Side-chain changes in a minibinder for ribonuclease P protein

The target is the ribonuclease P protein component from Marispirochaeta.

Target sequence: MRKSPTSLSRDERLRRRGDITSLFAAGKSVSGGALRLVYRSNGSDTSRLLVTLRRKFGTAVERNRARRLVKEAYRIQKSNIRSGYDIGFVVYQKSMSYTETAEAMLSLLKRAGLYEN

Starting binder sequence: QNEALTPEGKLEMLYDFIAALGQLYIAKKLGKEDDPDFDYDFKDEELPEILELYKDDIIIILNN

Predicted structure:
């Protein structure tokens, strides 16, 4: 089997218009400068992830890398993140290492009360 | 734990929402809505179309 316990399924991705609108309209927000976290209870057992970047973030290579790092950091921490939330990360800072990304993410998740430690 | 938004923070949130809508617009335009690896930005010339297409959603954001 190629899927690990930390992999993301289609059901764990936030991609519908109305759900994205609800997240930004009714969600709570915390920011660390490098990342913004927007989050909202979704009434189900499954958390869903949105990753986006600020407009005009950088080159295609920089954008692909930033999204990949956030998705990977989330995927690895997924078992420690509360279920039942729509979760959005907006990336502001370019050129973060994986470790910097994971630390920024963890900090925001703890401030939001979404991390089960 | 929720942070109060300043007027500048609310504007930044709006821009972030528009970026997310732009991603959705491009995904729909290219038939990539369900592609887990889709990761495209929209072009500046596409912004007016995005704003018009999602105007009702933007109004919802502005009224909250």
């Amino acid at each position: 089997m190629r899927k690990s316990p930390t992999s993301l399924s289609r059901d764990e991705r936030l991609r519908r218009r109305g759900d994205i609108t609800s997240l930004f309209a009714a969600g709570k927000s915390v920011s660390g400068g490098a990342l913004r976290l927007v989050y909202r209870s979704n009434g189900s057992d499954t958390s869903r992830l949105l990753v986006t970047l600020r407009r005009k973030f950088g080159t295609a290579v920089e954008r692909n890398r930033a999204r990949r790092l956030v998705k990977e950091a989330y995927r690895i921490q997924k078992s420690n993140i509360r279920s039942g939330y729509d979760i959005g990360f907006v990336v502001y800072q370019k050129s973060m290492s994986y470790t910097e990304t994971a630390e920024a993410m963890l900090s925001l998740l703890k401030r939001a009360g979404l991390y089960e430690n | 734990q929720n942070e109060a938004l300043t007027p500048e923070g609310k504007l930044e949130m709006l821009y972030d929402f528009i970026a997310a809508l732009g991603q959705l617009y491009i995904a729909k335009k290219l038939g990539k809505e369900d592609d887990p690896d889709f990761d495209y930005d929209f072009k500046d010339e596409e912004l007016p179309e995005i704003l018009e297409l999602y105007k009702d959603d933007i109004i919802i954001i502005l009224n909250n």

All structures and outcomes here are computed predictions, and none has been confirmed by experiment.

1. Relative to the starting binder, which serves as the reference, the mutant with p.Gln23Tyr and p.Glu33Pro probably binds about the same. Binder Gln23 hydrogen-bonds to target Thr52 and Arg67, whereas tyrosine rests on target Leu53 and bonds to the Arg54 backbone. Proline gives up the binder loop's backbone hydrogen bond to target Arg15. Gains and losses may cancel, and neither change is kept.

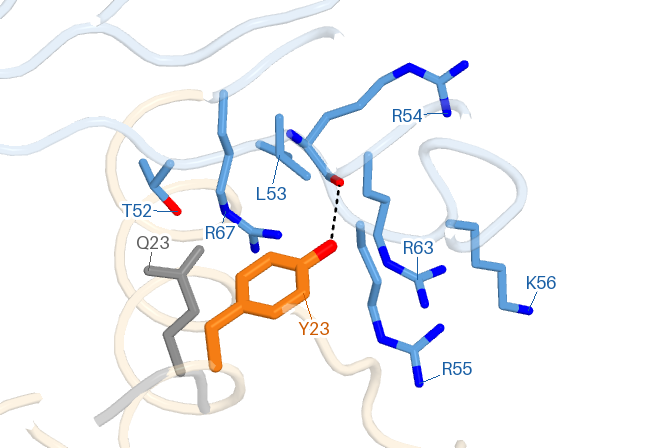
The p.Gln23Tyr change near target Thr52, Leu53, Arg54 and Arg67, with the old side chain gray, the new one orange and target residues blue. Throughout, dashed lines are the polar contacts of just the one model drawn; the text follows the consensus of the predictions, so the two can differ.

2. With p.Leu53Glu and p.Ile59Glu, the mutant's predicted affinity falls sharply. No reliable bound arrangement emerges. In the binder's second helix, Leu53 only grazes target Arg17 and Ile59 has no steady partner, so the charges may instead disturb the binder's own hydrophobic packing. The reference stays.

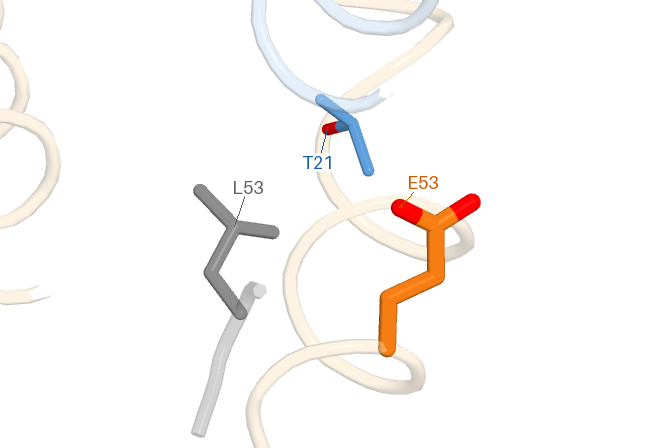
The p.Leu53Glu change, overlaid on the reference pose near target Thr21.

3. Combining p.Ala19His and p.Phe42Asp is predicted to destabilize the complex. Histidine lies against target Leu53 and Arg55, which alanine only brushed, and aspartate replaces the ring on Arg55 with a salt bridge. However, binder Gln23 loses its hydrogen bond to target Arg67, and binder Glu12 leaves target Tyr92. The added charge pair apparently cannot repay the losses, and both changes are dropped.

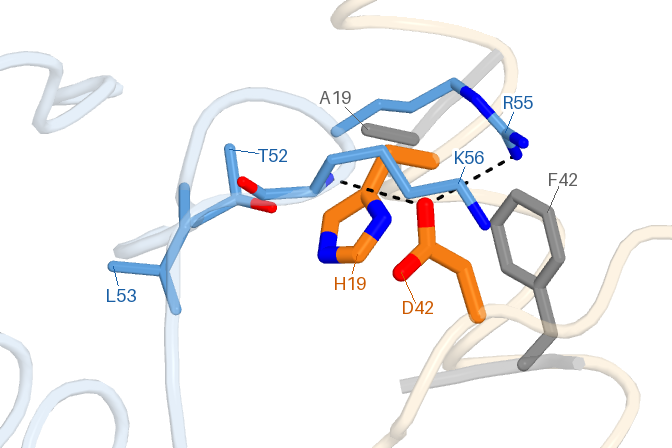
The p.Ala19His and p.Phe42Asp changes beside target Thr52, Leu53, Arg55 and Lys56.

4. Predicted affinity after p.Phe42Lys and p.Asn64Met is reduced. Binder Phe42 leans on target Arg55, but lysine finds no lasting contact, plausibly because the positive charges repel. The terminal methionine sits more fully on target Ala25 than asparagine did, while binder Glu12 loses its hydrogen bond to target Tyr92. Neither change is kept.

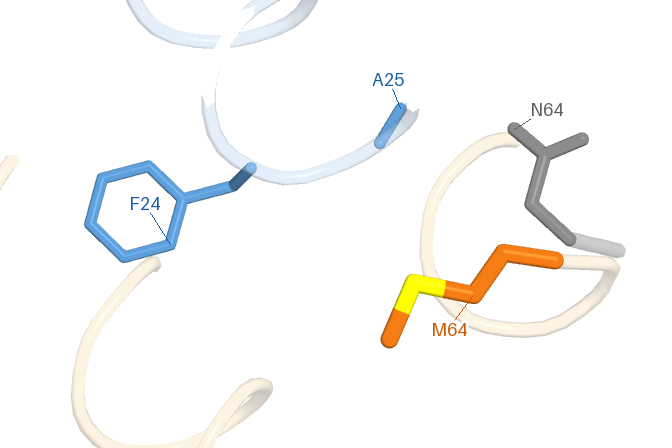
The p.Asn64Met change beside target Phe24 and Ala25.

5. The computed binding outlook for p.Met13Lys with p.Asp16Leu is strongly negative. The mutant cannot be placed confidently. In the reference's first helix, Met13 covers target Phe24, Arg36 and Val38, while Asp16 forms a salt bridge with target Arg36 and a hydrogen bond with Tyr92. Swapping hydrophobic and charged character probably mismatches this surface, though the two effects cannot be separated. The reference stands.

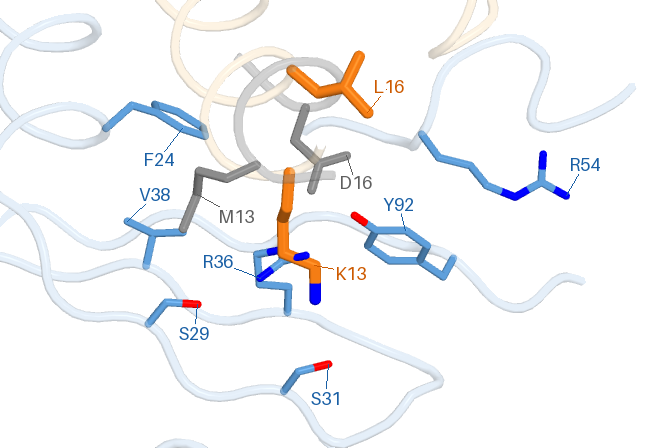
The p.Met13Lys and p.Asp16Leu changes, overlaid on the reference pose near target Phe24, Arg36, Val38 and Tyr92.

6. Relative to the reference, the mutant with p.Glu3Asp and p.Ala20Val is predicted to bind better. In the binder's N-terminal loop, Glu3 touches target Val30 and pairs with Arg111. The shorter aspartate instead hydrogen-bonds to the target Ser31 backbone, while its own backbone bonds to that of Ser29. In the first helix, valine nestles against target Ile20, Phe24, Leu50 and Thr52, which alanine hardly reached. Either the strand pairing or the fuller hydrophobic fit could outweigh the hydrogen bonds lost by binder Glu12 and Gln23. This mutant becomes the reference.

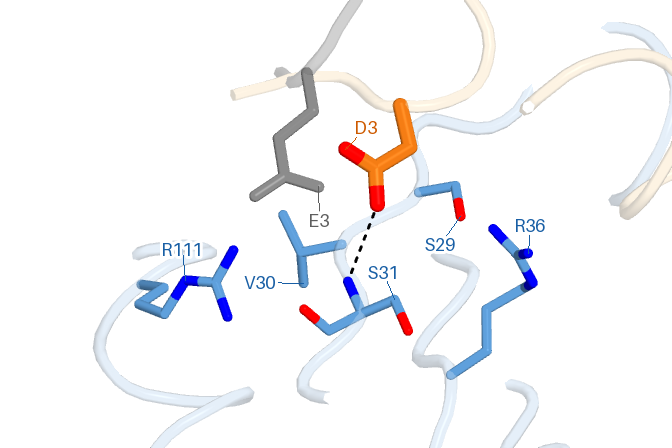
The p.Glu3Asp change beside target Ser29, Val30, Ser31 and Arg111.

7. With p.Phe17Trp and p.Phe42Tyr, modelled affinity decreases. Binder Phe17 spans target Ile20, Thr21 and Phe24; tryptophan adds a hydrogen bond to Thr21 but loses Ile20. Binder Tyr42 preserves the contacts with target Arg55, so a poorer fit of the bulky indole is a plausible, unproven cause. Both changes are discarded.

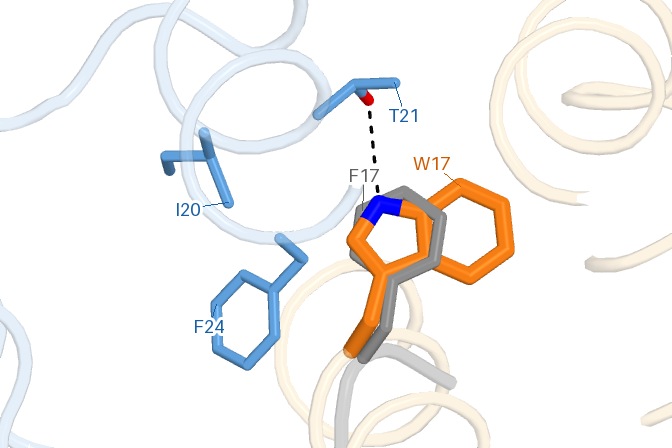
The p.Phe17Trp change beside target Ile20, Thr21 and Phe24.

8. Together, p.Asp16Lys and p.Asn64Met are expected to destabilize the complex severely. No dependable pose is found. Binder Asn64 merely rests on target Ala25, whereas Asp16 pairs with target Arg36, which lysine would probably repel. Mutant 5 also removes this aspartate, suggesting that it matters, although neither mutant isolates it. The reference is retained.

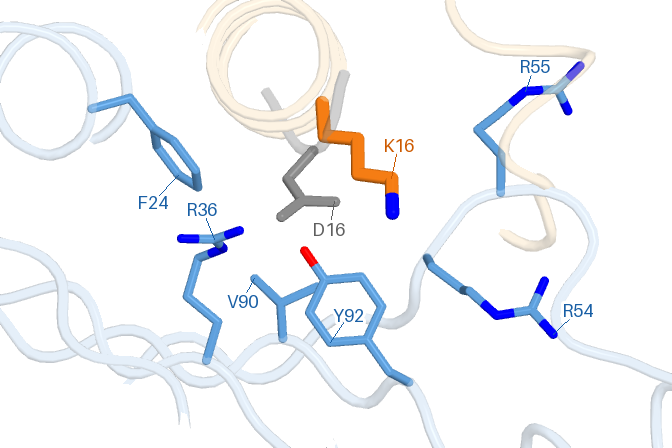
The p.Asp16Lys change, overlaid on the reference pose near target Arg36, Val90 and Tyr92.

9. Computed affinity after p.Glu12Lys and p.Asp57Pro is lower. Lysine brings a like charge against target Arg36, which glutamate only skimmed. Proline loses binder Asp57's salt bridge to target Arg17 and hydrogen bond to Thr21, and may also distort the second helix. Either could hurt, and neither is kept.

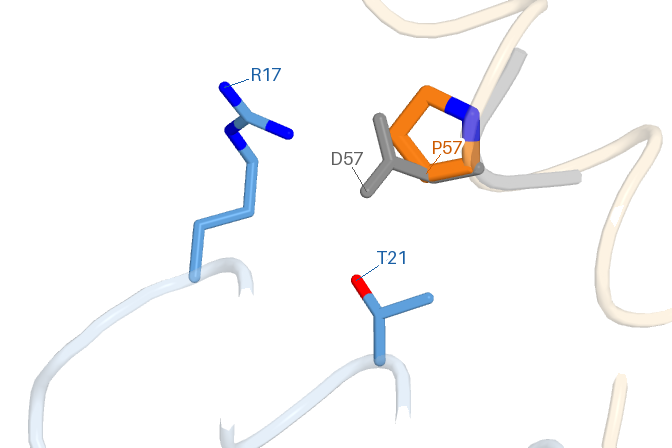
The p.Asp57Pro change beside target Arg17 and Thr21.

10. For p.Asp3Tyr with p.Asp44Glu, the predicted effect on binding is negative. Tyrosine loses aspartate's hold on target Ser29 and Ser31, and neighboring binder Asn2 releases target Lys28 and Ser29. Binder Glu44 maintains the salt bridges to target Arg55 and Lys56, making the loosened N-terminus the likelier cause. The reference stays.

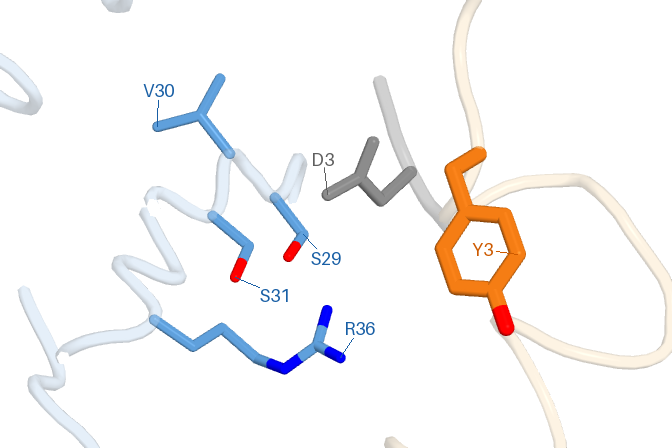
The p.Asp3Tyr change near target Ser29, Val30, Ser31 and Arg36.

11. Compared with the reference, the mutant with p.Asp3Glu and p.Lys28Ile is predicted to bind far worse. Glutamate preserves the charge but loses the strand contacts, as does binder Asn2, suggesting that side-chain length matters. Isoleucine reaches target Val61 where lysine had no steady partner, while binder Leu24 leaves target Ile20. Either change may contribute to the large drop, and both are rejected.

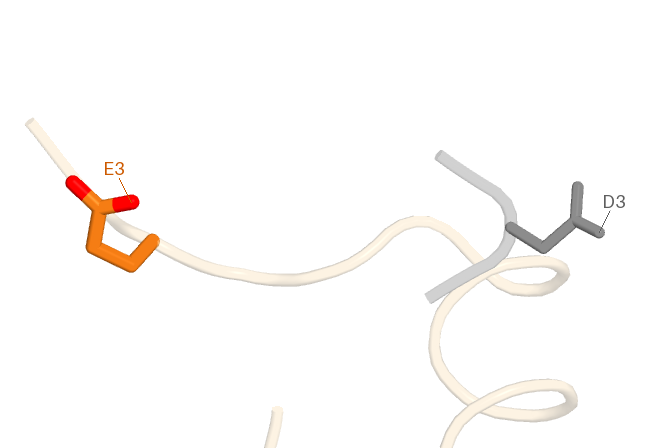
The p.Asp3Glu change, with the reference binder overlaid on the mutant's pose and no target residue near enough to draw.

12. With p.Ala4Ser and p.Leu24Ile, predicted affinity is roughly maintained. Serine, like alanine, only brushes the target around Gly27 and Ser29. Isoleucine keeps leucine's contact with target Arg17 but loses Ile20, and binder Leu21 now reaches Arg17, perhaps compensating. The reference is unchanged.

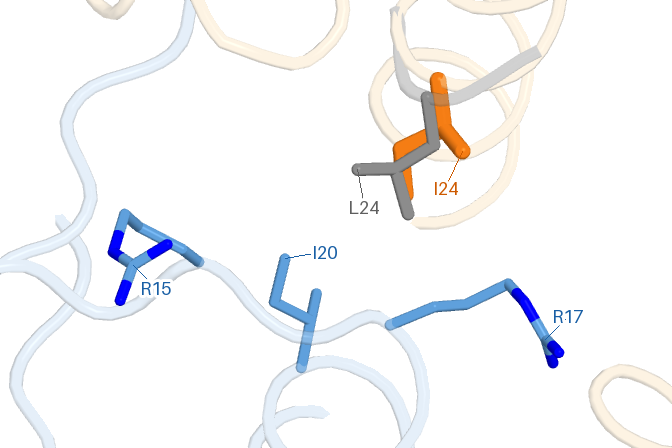
The p.Leu24Ile change beside target Arg15, Arg17 and Ile20.

13. Pairing p.Asp3Leu with p.Gln23Trp weakens the modelled complex. Leucine has no side-chain oxygen to bond with target Ser31, and both it and binder Asn2 come away from the strand. Tryptophan finds no stable partner where glutamine grazed target Arg63. The lost strand pairing again offers an explanation, and neither change is kept.

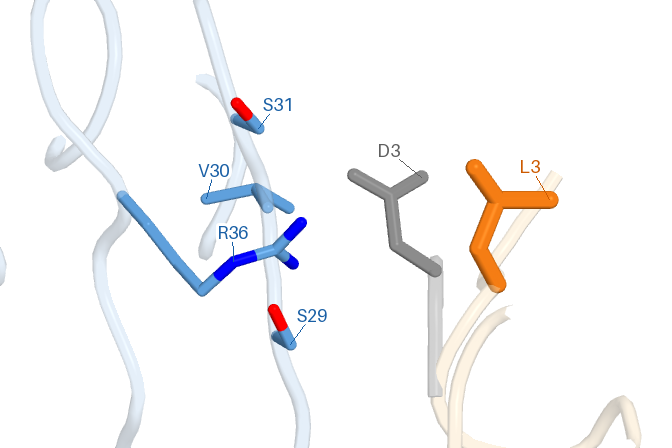
The p.Asp3Leu change near target Ser29, Val30, Ser31 and Arg36.

14. Predicted affinity after p.Gln1Glu and p.Ile61Phe is improved. Glutamate turns a glancing approach into packing on target Val30 and a salt bridge with Arg111. In the second helix, phenylalanine meets the same target residues as isoleucine, Phe24 and Ala25, but its broad ring may cover them better. The gain belongs to the pair, and this mutant becomes the reference.

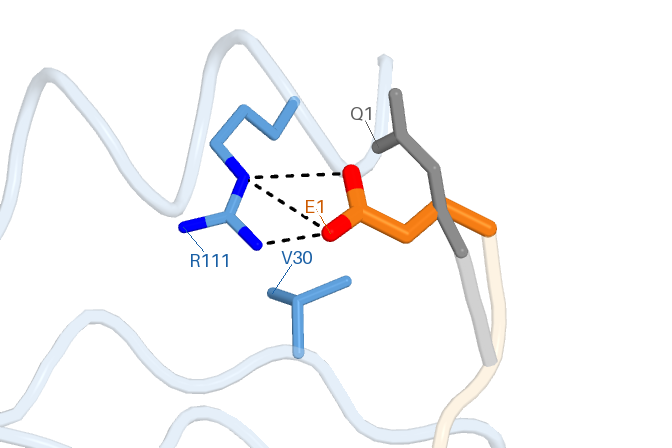
The p.Gln1Glu change beside target Val30 and Arg111.

15. The modelled binding outlook for p.Ala4His with p.Ala19Glu is negative. Histidine loses alanine's faint contact with target Gly27 and Ser29. Binder Glu19 lies against target Arg55, as alanine did, without forming a salt bridge. The binder's central loop also trades contacts: Asp37 pairs with target Arg13 and Lys71, while Pro36 and Asp41 lose hydrogen bonds to target Lys71 and Lys56, respectively. These mixed shifts give no clear explanation, and the reference stands.

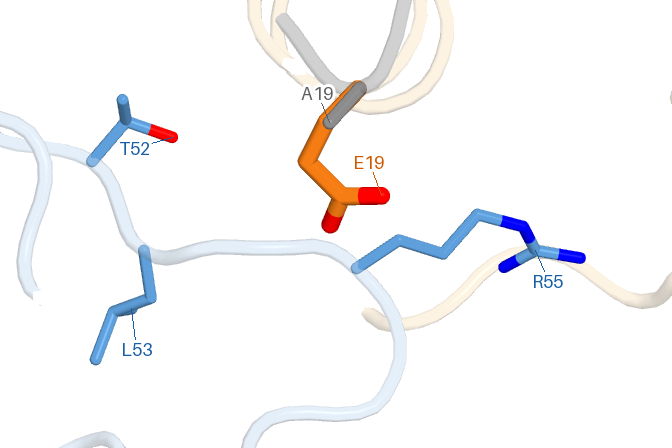
The p.Ala19Glu change beside target Thr52, Leu53 and Arg55.

16. Relative to the reference, the mutant with p.Glu1Gln and p.Leu53Ile is expected to bind about the same. Glutamine gives up the salt bridge to target Arg111, and binder position 53 has no steady target contact with either side chain. This hints that binder Phe61 supplies much of the gain in mutant 14, although the accompanying isoleucine leaves room for doubt. Neither change is adopted.

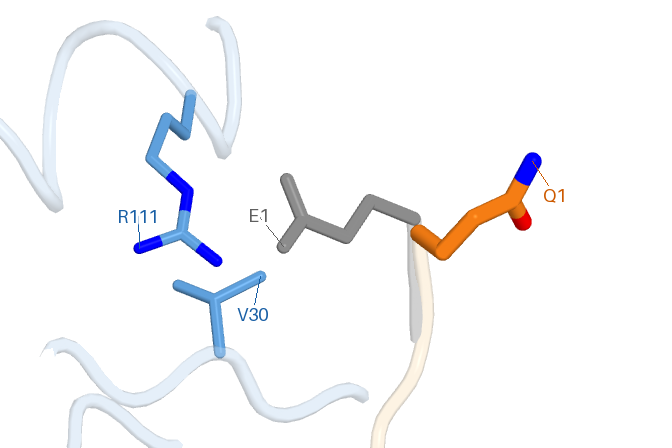
The p.Glu1Gln change beside target Val30 and Arg111.

17. With p.Asp3Ser and p.Leu24Tyr, computed affinity drops steeply. No trustworthy pose remains to inspect. In the reference, binder Asp3 hydrogen-bonds to target Ser29 and now also pairs with Arg36, while binder Leu24 lies on target Arg17 and Ile20. Serine removes the charge and tyrosine may crowd its site, so either could be responsible. Both are discarded.

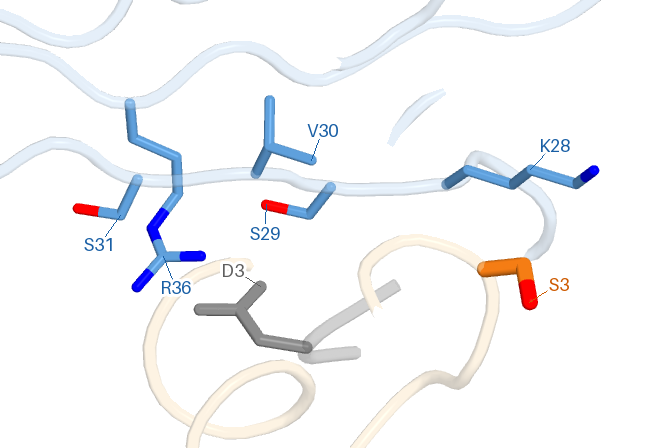
The p.Asp3Ser change, overlaid on the reference pose near target Lys28, Ser29, Ser31 and Arg36.

The best design overall is mutant 14, which carries p.Gln1Glu, p.Glu3Asp, p.Ala20Val and p.Ile61Phe. Its interface is confidently modelled, and it is predicted to bind far better than the starting binder.

Final binder sequence: ENDALTPEGKLEMLYDFIAVLGQLYIAKKLGKEDDPDFDYDFKDEELPEILELYKDDIIIFLNN

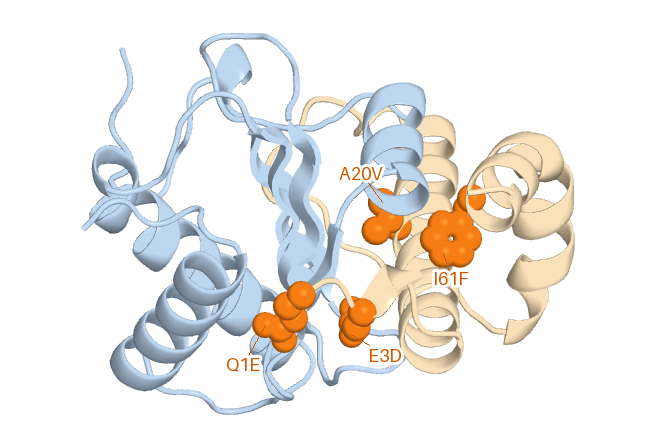
The final complex, with the target pale blue, the binder pale orange and side chains that differ from the start as orange spheres.

The predictions favor a binder with a close-fitting hydrophobic center surrounded by acidic residues. Binder Met13, Phe17, Val20 and Phe61 gather around target Phe24, and binder Leu24 extends the cover over target Ile20. Added bulk features in the improved designs at binder positions 20 and 61, but mutants with larger residues at 17, 19 or 24 fare worse.

Around that center, the favored design pairs binder Asp16 with target Arg36 and binder Asp57 with target Arg17. Binder Asp34, Asp39, Asp41 and Asp44 meet further basic residues, and binder Phe42 rests on target Arg55. At binder position 3, aspartate appears best suited to hold the N-terminus along the target strand at Ser29, while the salt bridge from binder Glu1 seems dispensable.

Because the changes come in pairs, single-position lessons remain inferences. With that caution, the predictions argue against replacing binder Asp3 or Asp16, facing target arginines with lysine, putting proline at binder position 57, or placing charges at the binder's hydrophobic positions 53 and 59.